# Shaping a minibinder against a hemerythrin-like protein

Our target is a hemerythrin-like domain-containing protein from Pseudomonadota.

Target sequence: MTRTAEQPAFDALDVCHRQIQEHVLALKGLSARLATHGVDDVVRAQAGAIEAFFSSTSREHHAEEEAKVFPALLASDNPELATAVRTLQQDHGWIEENWLELAPRLRAMASGQGWIDETEFLNYAEVFVALMEGHIALEETLIYPESKARWAQAVAGRLKRLDAAQGA

Starting binder: MSSYEVKILLSKVIRRKNGKLHVALYRIIKADGEPGYAFMAIAIDKNGKNVIHTKEVELDSESDEEIEKELNELTEEALEIFKDILD

Co-folded model of the target and the binder:
């Protein structure tokens, strides 16, 4: 049985992009505070929340994109879209590898470990932020609008056929 | 389709008067299982605005000398590309 086409959960995907942006801003704020105050109670709490988000919700979001959003665009005959999606797939790999460097340091902060190499942390955080910002920008300027438009057209065509079948 | 696997081989930061350049060489495993390498450069100006440049590369080996030599050569190219941002 062919699966009935369902609209991708674009509202949830868009909400998650806003959550990612909020946590990227939190990471920038933590980085600035770390540079001036060291690891204090505020930094410890922020580190825990940021690590939890990017190790769970953010990863699940990328997995959802790879499972539900990217395949239809790769299957299209549009080589520009296919190239953009392959770039986004690479970004997920780059983001993950750099997250694996950053996450243990955030966990060390959250656990109350008193020492981290601040310069090394700040460098990893800066790279992770740049990767995530560029990734979301490409998704929101090209991939999400195209996916939404293709789905909107498919829904409109279905409604038109249903209306014709009922004699409207 | 499959996720890419990525591992950092070597990275460094170059500080300039008006910004920073982060550079790294990566080993990648493409979806078809084929290994490859990539260079990434991220220029960040004094206002925090970033520009990312990537390039697929070839390495003769993963020896420390080859990795360092190739990263240094690619870094010099990236410094010229981003001259207006960094200087």

Nothing here is measured in a lab: every structure and every outcome is a computer prediction.

## 1. I8->H

We begin on the binder's first strand with I8->H. The isoleucine rests against target E97 and also makes a backbone hydrogen bond to it.

This mutant is predicted to bind far more loosely than the start. It has no reliable placement on the target, so we cannot read its contacts. A polar ring may be a poor substitute for a branched, oily side chain.

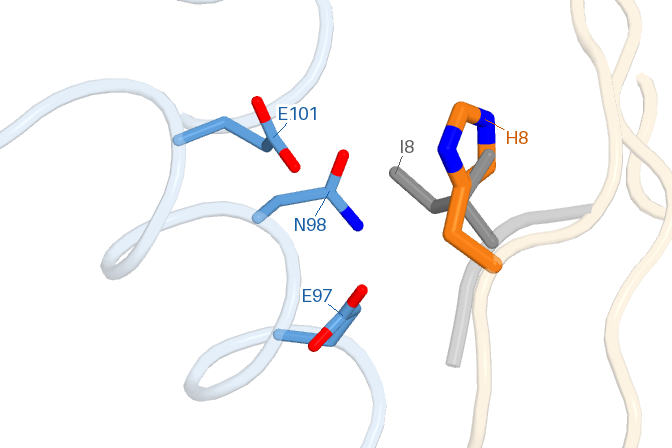
I8->H laid onto the earlier pose, with the old side chain gray, the new one orange, and target E97, N98 and E101 blue. Only one of the repeated predictions is pictured each time, with dashes for its possible hydrogen bonds; the discussion ignores those that don't recur across predictions.

## 2. K7->Y

Next door, binder K7 forms a salt bridge with target E97. If we give the binder K7->Y, it is expected to bind much worse. No convincing complex emerges, but tyrosine lacks the positive charge, so losing the attraction to E97 is a plausible cause.

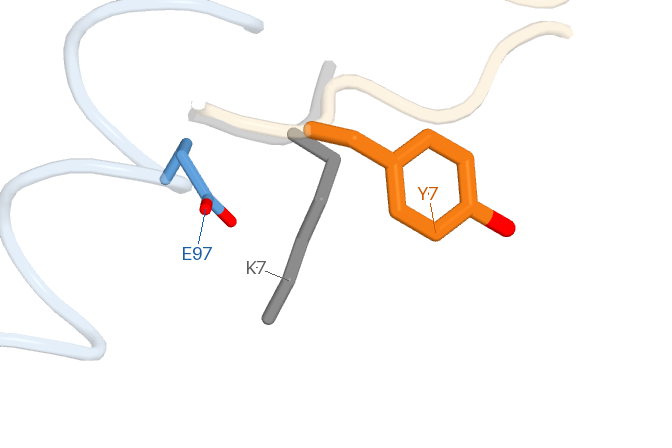
K7->Y laid onto the earlier pose, beside target E97.

## 3. A31->I

Now take A31->I, in a binder loop where the alanine has no steady contact with the target.

This swap is predicted to make a better binder, and we carry it forward. The isoleucine makes no steady contact either, but other binder residues do: S3 gains a hydrogen bond to target Q89, I8 meets target E101, and I28 meets target W94. Binder H22 loses its packing against target E126. The benefit looks indirect, perhaps through how the loop settles.

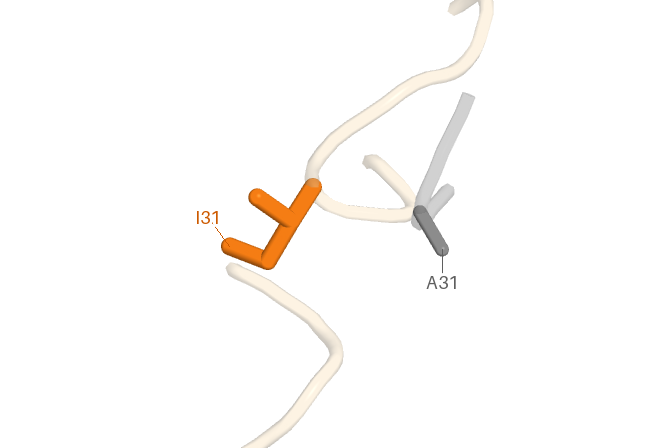
A31->I, with no target residue close enough to draw.

## 4. N50->A

On the fourth strand, binder N50 lies against target A130 and hydrogen-bonds to E133. We shorten it with N50->A.

The modelled interface is worse than that of the best design so far. Alanine only grazes A130 and cannot make the hydrogen bond, while binder I8 loses target E101. Any of these losses could matter in this design.

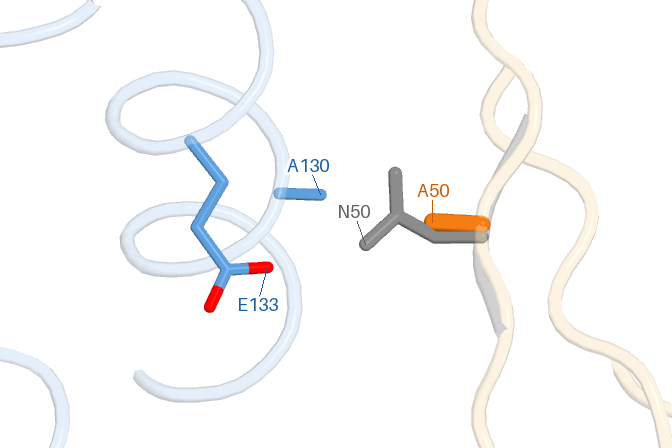
N50->A with target A130 and E133.

## 5. A38->L

Binder A38, on the third strand, just brushes target W94. What happens with A38->L?

Versus the best design so far, this mutant is predicted to be a much weaker binder. Its position on the target is uncertain. Leucine may need more room than there is beside the tryptophan.

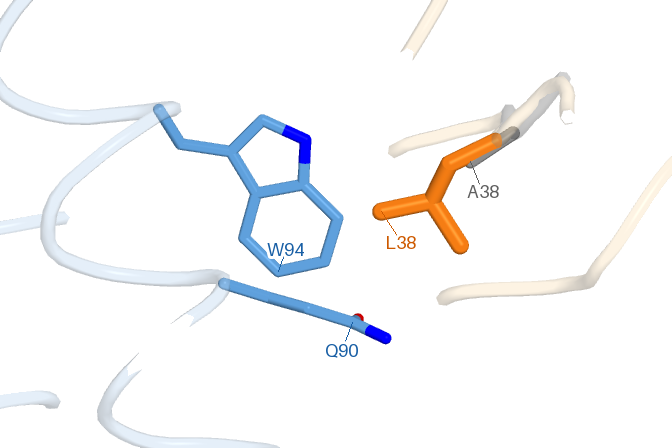
A38->L laid onto the earlier pose, near target Q90 and W94.

## 6. I8->L

We return to binder I8, which now touches target E101 as well as E97, and try its isomer with I8->L.

Taken on its own, the swap is predicted to disfavor binding. Leucine keeps the backbone hydrogen bond and packing with E97 but misses E101. Binder K7 loses its salt bridge to E97, while binder Y26 gains contact with that glutamate. Isoleucine branches right next to the backbone, a shape that suits strands and may matter here.

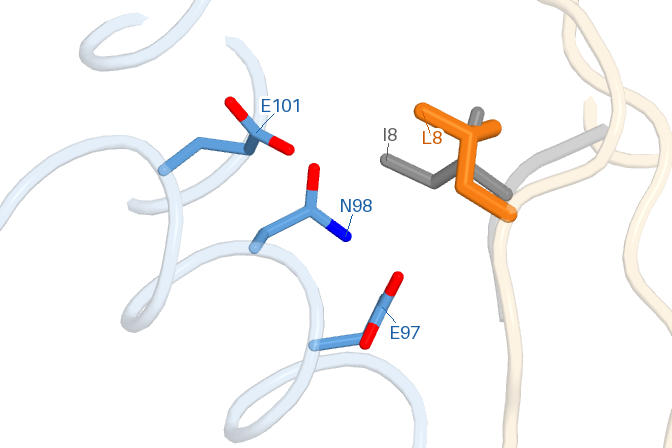
I8->L with target E97, N98 and E101.

## 7. H22->Y

On the second strand, binder H22 sits against target N123 and V127 and hydrogen-bonds to E126. With H22->Y, binding is expected to be far looser.

Tyrosine keeps only the V127 contact, and binder I8 loses target E101. The longer side chain probably cannot put its hydroxyl where histidine offers a ring nitrogen to E126.

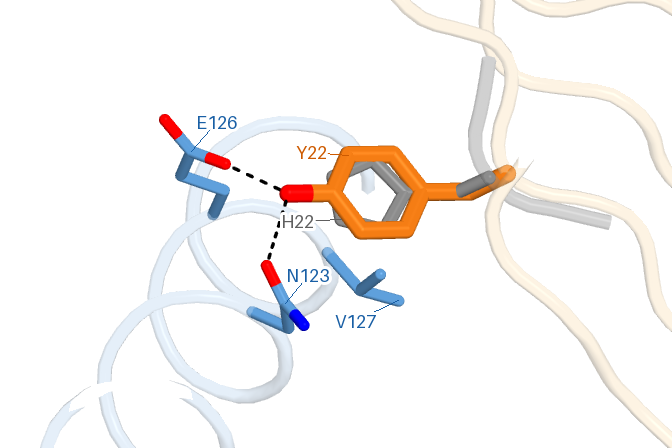
H22->Y with target N123, E126 and V127.

## 8. I28->Y

Further along that strand, binder I28 leans on target W94. Given I28->Y, the binder is predicted to bind worse.

The tyrosine lies against target Q90 instead. Binder S3 loses its hydrogen bond to target E66 and its packing with Q89, and binder I8 loses target E101. The larger ring may disturb how the sheet sits.

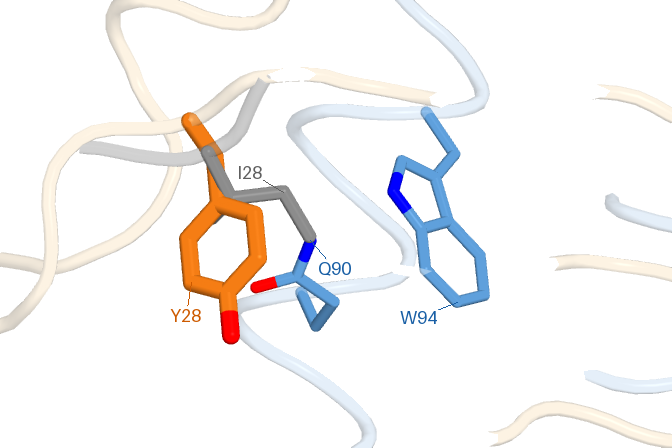
I28->Y with target Q90 and W94.

## 9. A38->I

Back at binder A38, with its faint touch on target W94, we try A38->I. This is predicted to make the binder far inferior to the best design so far.

As with leucine, we get no trustworthy bound arrangement. Isoleucine is usually comfortable in a strand, so their shared bulk is the likelier problem.

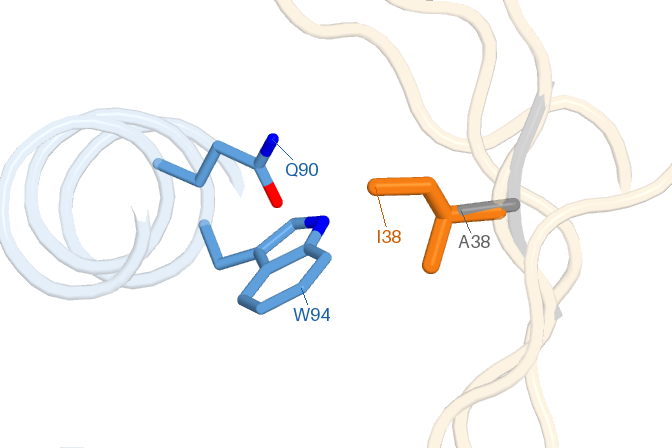
A38->I laid onto the earlier pose, near target Q90 and W94.

## 10. I8->Y

Next, I8->Y puts an aromatic ring where the binder's isoleucine meets target E97 and E101. The predicted interface is far worse than that of the best design so far.

Tyrosine keeps the E97 contacts, loses E101, and adds packing and a hydrogen bond with target N98. But the binder shifts, and its I28 leaves target W94. Making room for the ring seems to cost more than the new contacts repay.

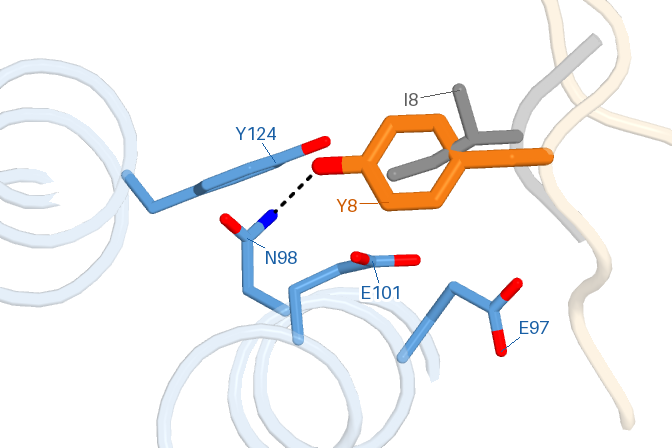
I8->Y with target E97, N98, E101 and Y124.

## 11. I42->M

Binder I42, on the third strand, covers the hydrophobic target residues V127 and A130. Versus the best design so far, the I42->M mutant is computed to be the weaker binder by a wide margin.

It cannot be placed with confidence. Methionine is also hydrophobic, but longer and more flexible, which suggests that shape matters on this patch.

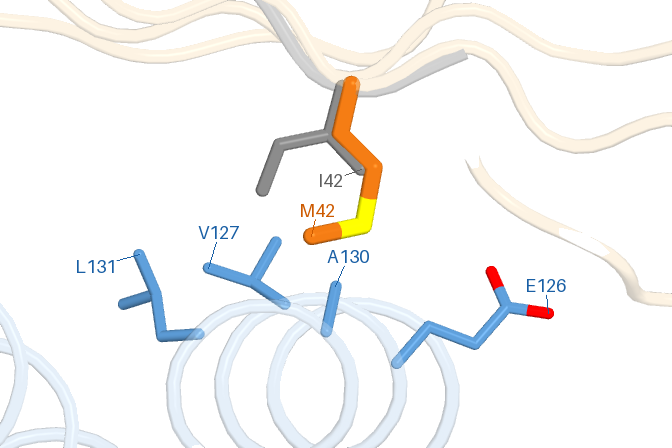
I42->M laid onto the earlier pose, with target E126, V127, A130 and L131.

## 12. Y26->A

On the second strand, binder Y26 presses against target W94 and hydrogen-bonds to N98. Y26->A removes its ring and hydroxyl.

By itself, this swap is predicted to favor binding, so we keep it alongside A31->I. The hydrogen bond goes, but alanine still touches W94, and binder I8 and A24 now reach it too. Binder I28 and T54 lose their packing there, and I8 loses target E101. Removing the ring probably lets the tryptophan nestle against this part of the sheet.

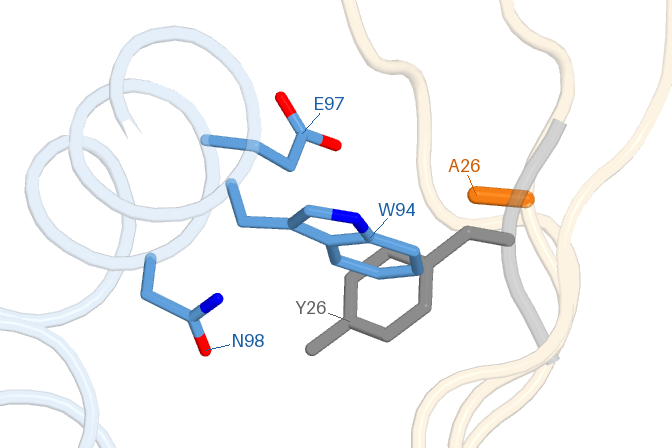
Y26->A with target W94, E97 and N98.

## 13. T54->F

Binder T54, on the fourth strand, now only skims target Q90. With T54->F, the binder is expected to hold the target far more loosely.

We have no dependable complex to explain why. Phenylalanine might crowd either the target or its own neighbors in the sheet.

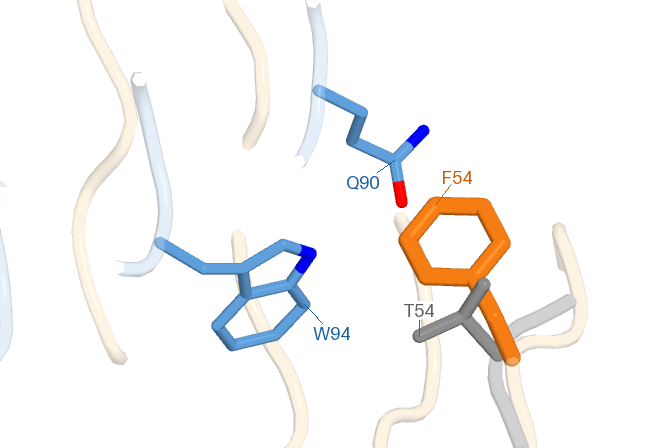
T54->F laid onto the earlier pose, near target Q90 and W94.

## 14. I42->W

Binder I42 still covers target V127 and A130. If we make the swap I42->W, predicted binding becomes much worse.

Again, the prediction settles on no clear arrangement. Together with methionine, tryptophan suggests that this spot needs a compact, branched side chain.

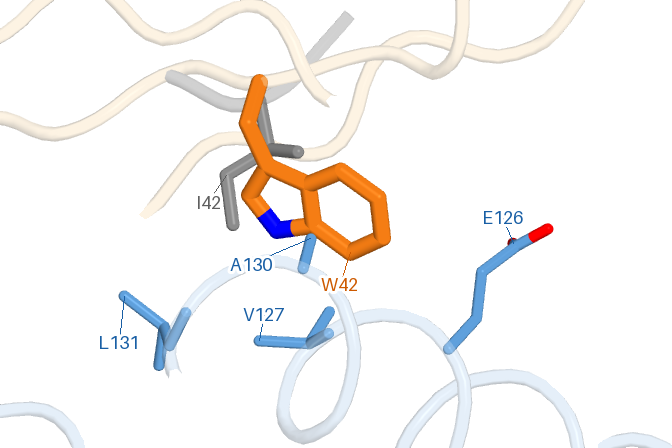
I42->W laid onto the earlier pose, with target E126, V127, A130 and L131.

## 15. V6->F

On the first strand, binder V6 lies over target G93, W94 and E97. In terms of predicted binding, V6->F leaves us on par with the best design so far, so valine stays.

Phenylalanine keeps those contacts and adds target Q90. Binder K20 gains a hydrogen bond to target N123, binder I29 a backbone hydrogen bond to Q90, and binder I31 a contact with target T83. Meanwhile, binder S3 loses hydrogen bonds to target E66 and Q89, along with its Q89 packing. The tiny glycine may leave room for the ring, with gains and losses cancelling.

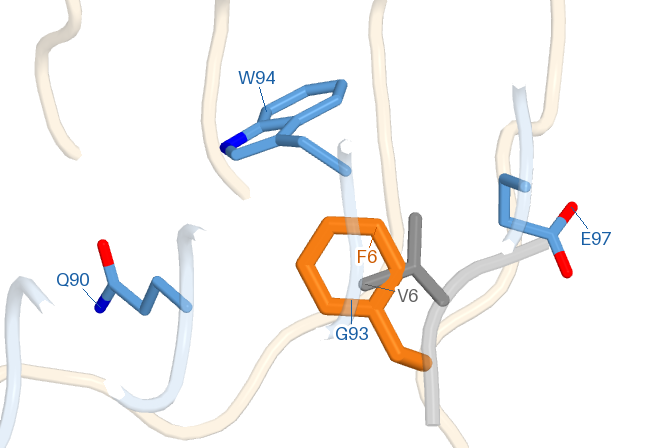
V6->F with target Q90, G93, W94 and E97.

## 16. N50->A

We revisit N50->A, now with Y26->A in place. The binder's asparagine still touches target A130 and hydrogen-bonds to E133.

The modelled interface is about as good as that of the best design so far, and we keep asparagine. Alanine loses the hydrogen bond, but this time it stays packed against A130 and nothing is lost elsewhere. The cost of a swap apparently depends on the rest of the binder.

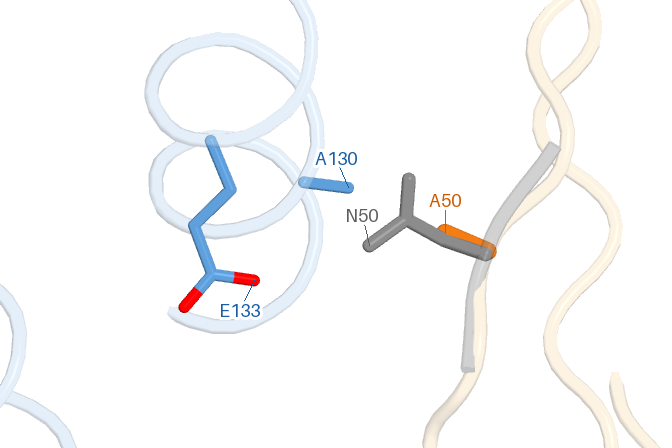
N50->A beside target A130 and E133.

## 17. R15->M

Binder R15, on the first strand, makes only glancing contact with target N123. Versus the best design so far, the R15->M mutant is expected to be an equally good binder, and we leave the swap behind.

Methionine has no lasting contact with the target, and the arginine's charge seems to contribute little here.

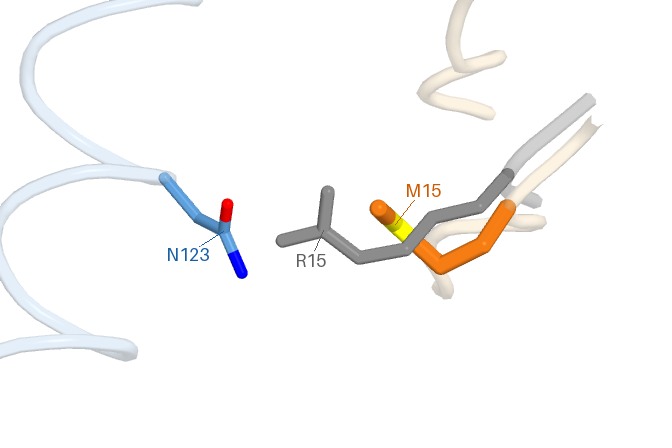
R15->M with target N123.

## What this target wants

The best design overall carries A31->I and Y26->A, and is predicted to bind far better than the start, with a confidently modelled interface.

Final binder: MSSYEVKILLSKVIRRKNGKLHVALARIIKIDGEPGYAFMAIAIDKNGKNVIHTKEVELDSESDEEIEKELNELTEEALEIFKDILD

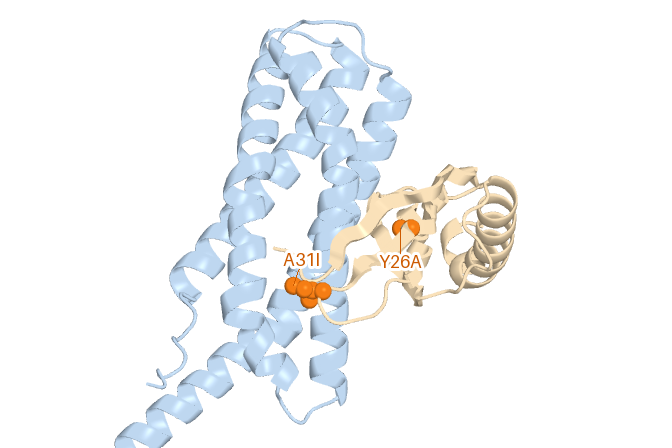
The whole final complex, with the target pale blue, the binder pale orange, and the A31->I and Y26->A side chains as orange spheres.

The predictions favor a largely hydrophobic sheet laid against the target's helices, with room for target W94. Binder V6, I8, A24, A26 and M40 surround that tryptophan. Alanine is preferred at binder positions 26 and 38, and isoleucine at 8, where even leucine falls short. Position 6 accepts valine or phenylalanine.

Binder M40, I42 and I52 cover the neighboring patch of target V127, A130 and L131, with compact isoleucine favored at 42. Around these patches, the predictions favor polar partners: binder H22 and K20 for target E126, and binder S3 for target E66 and Q89, though of these only H22 is tested. Binder N50's bond to target E133 looks dispensable once Y26->A is present. Lysine is preferred over tyrosine at binder position 7, although its salt bridge is not among the final contacts, and isoleucine at 31 seems to help indirectly.

The predictions steer us away from larger side chains at binder positions 38 and 42, from rings at 8, 26, 28 and 54, and from tyrosine at 22. Near target W94, they suggest trying a smaller side chain before a larger one.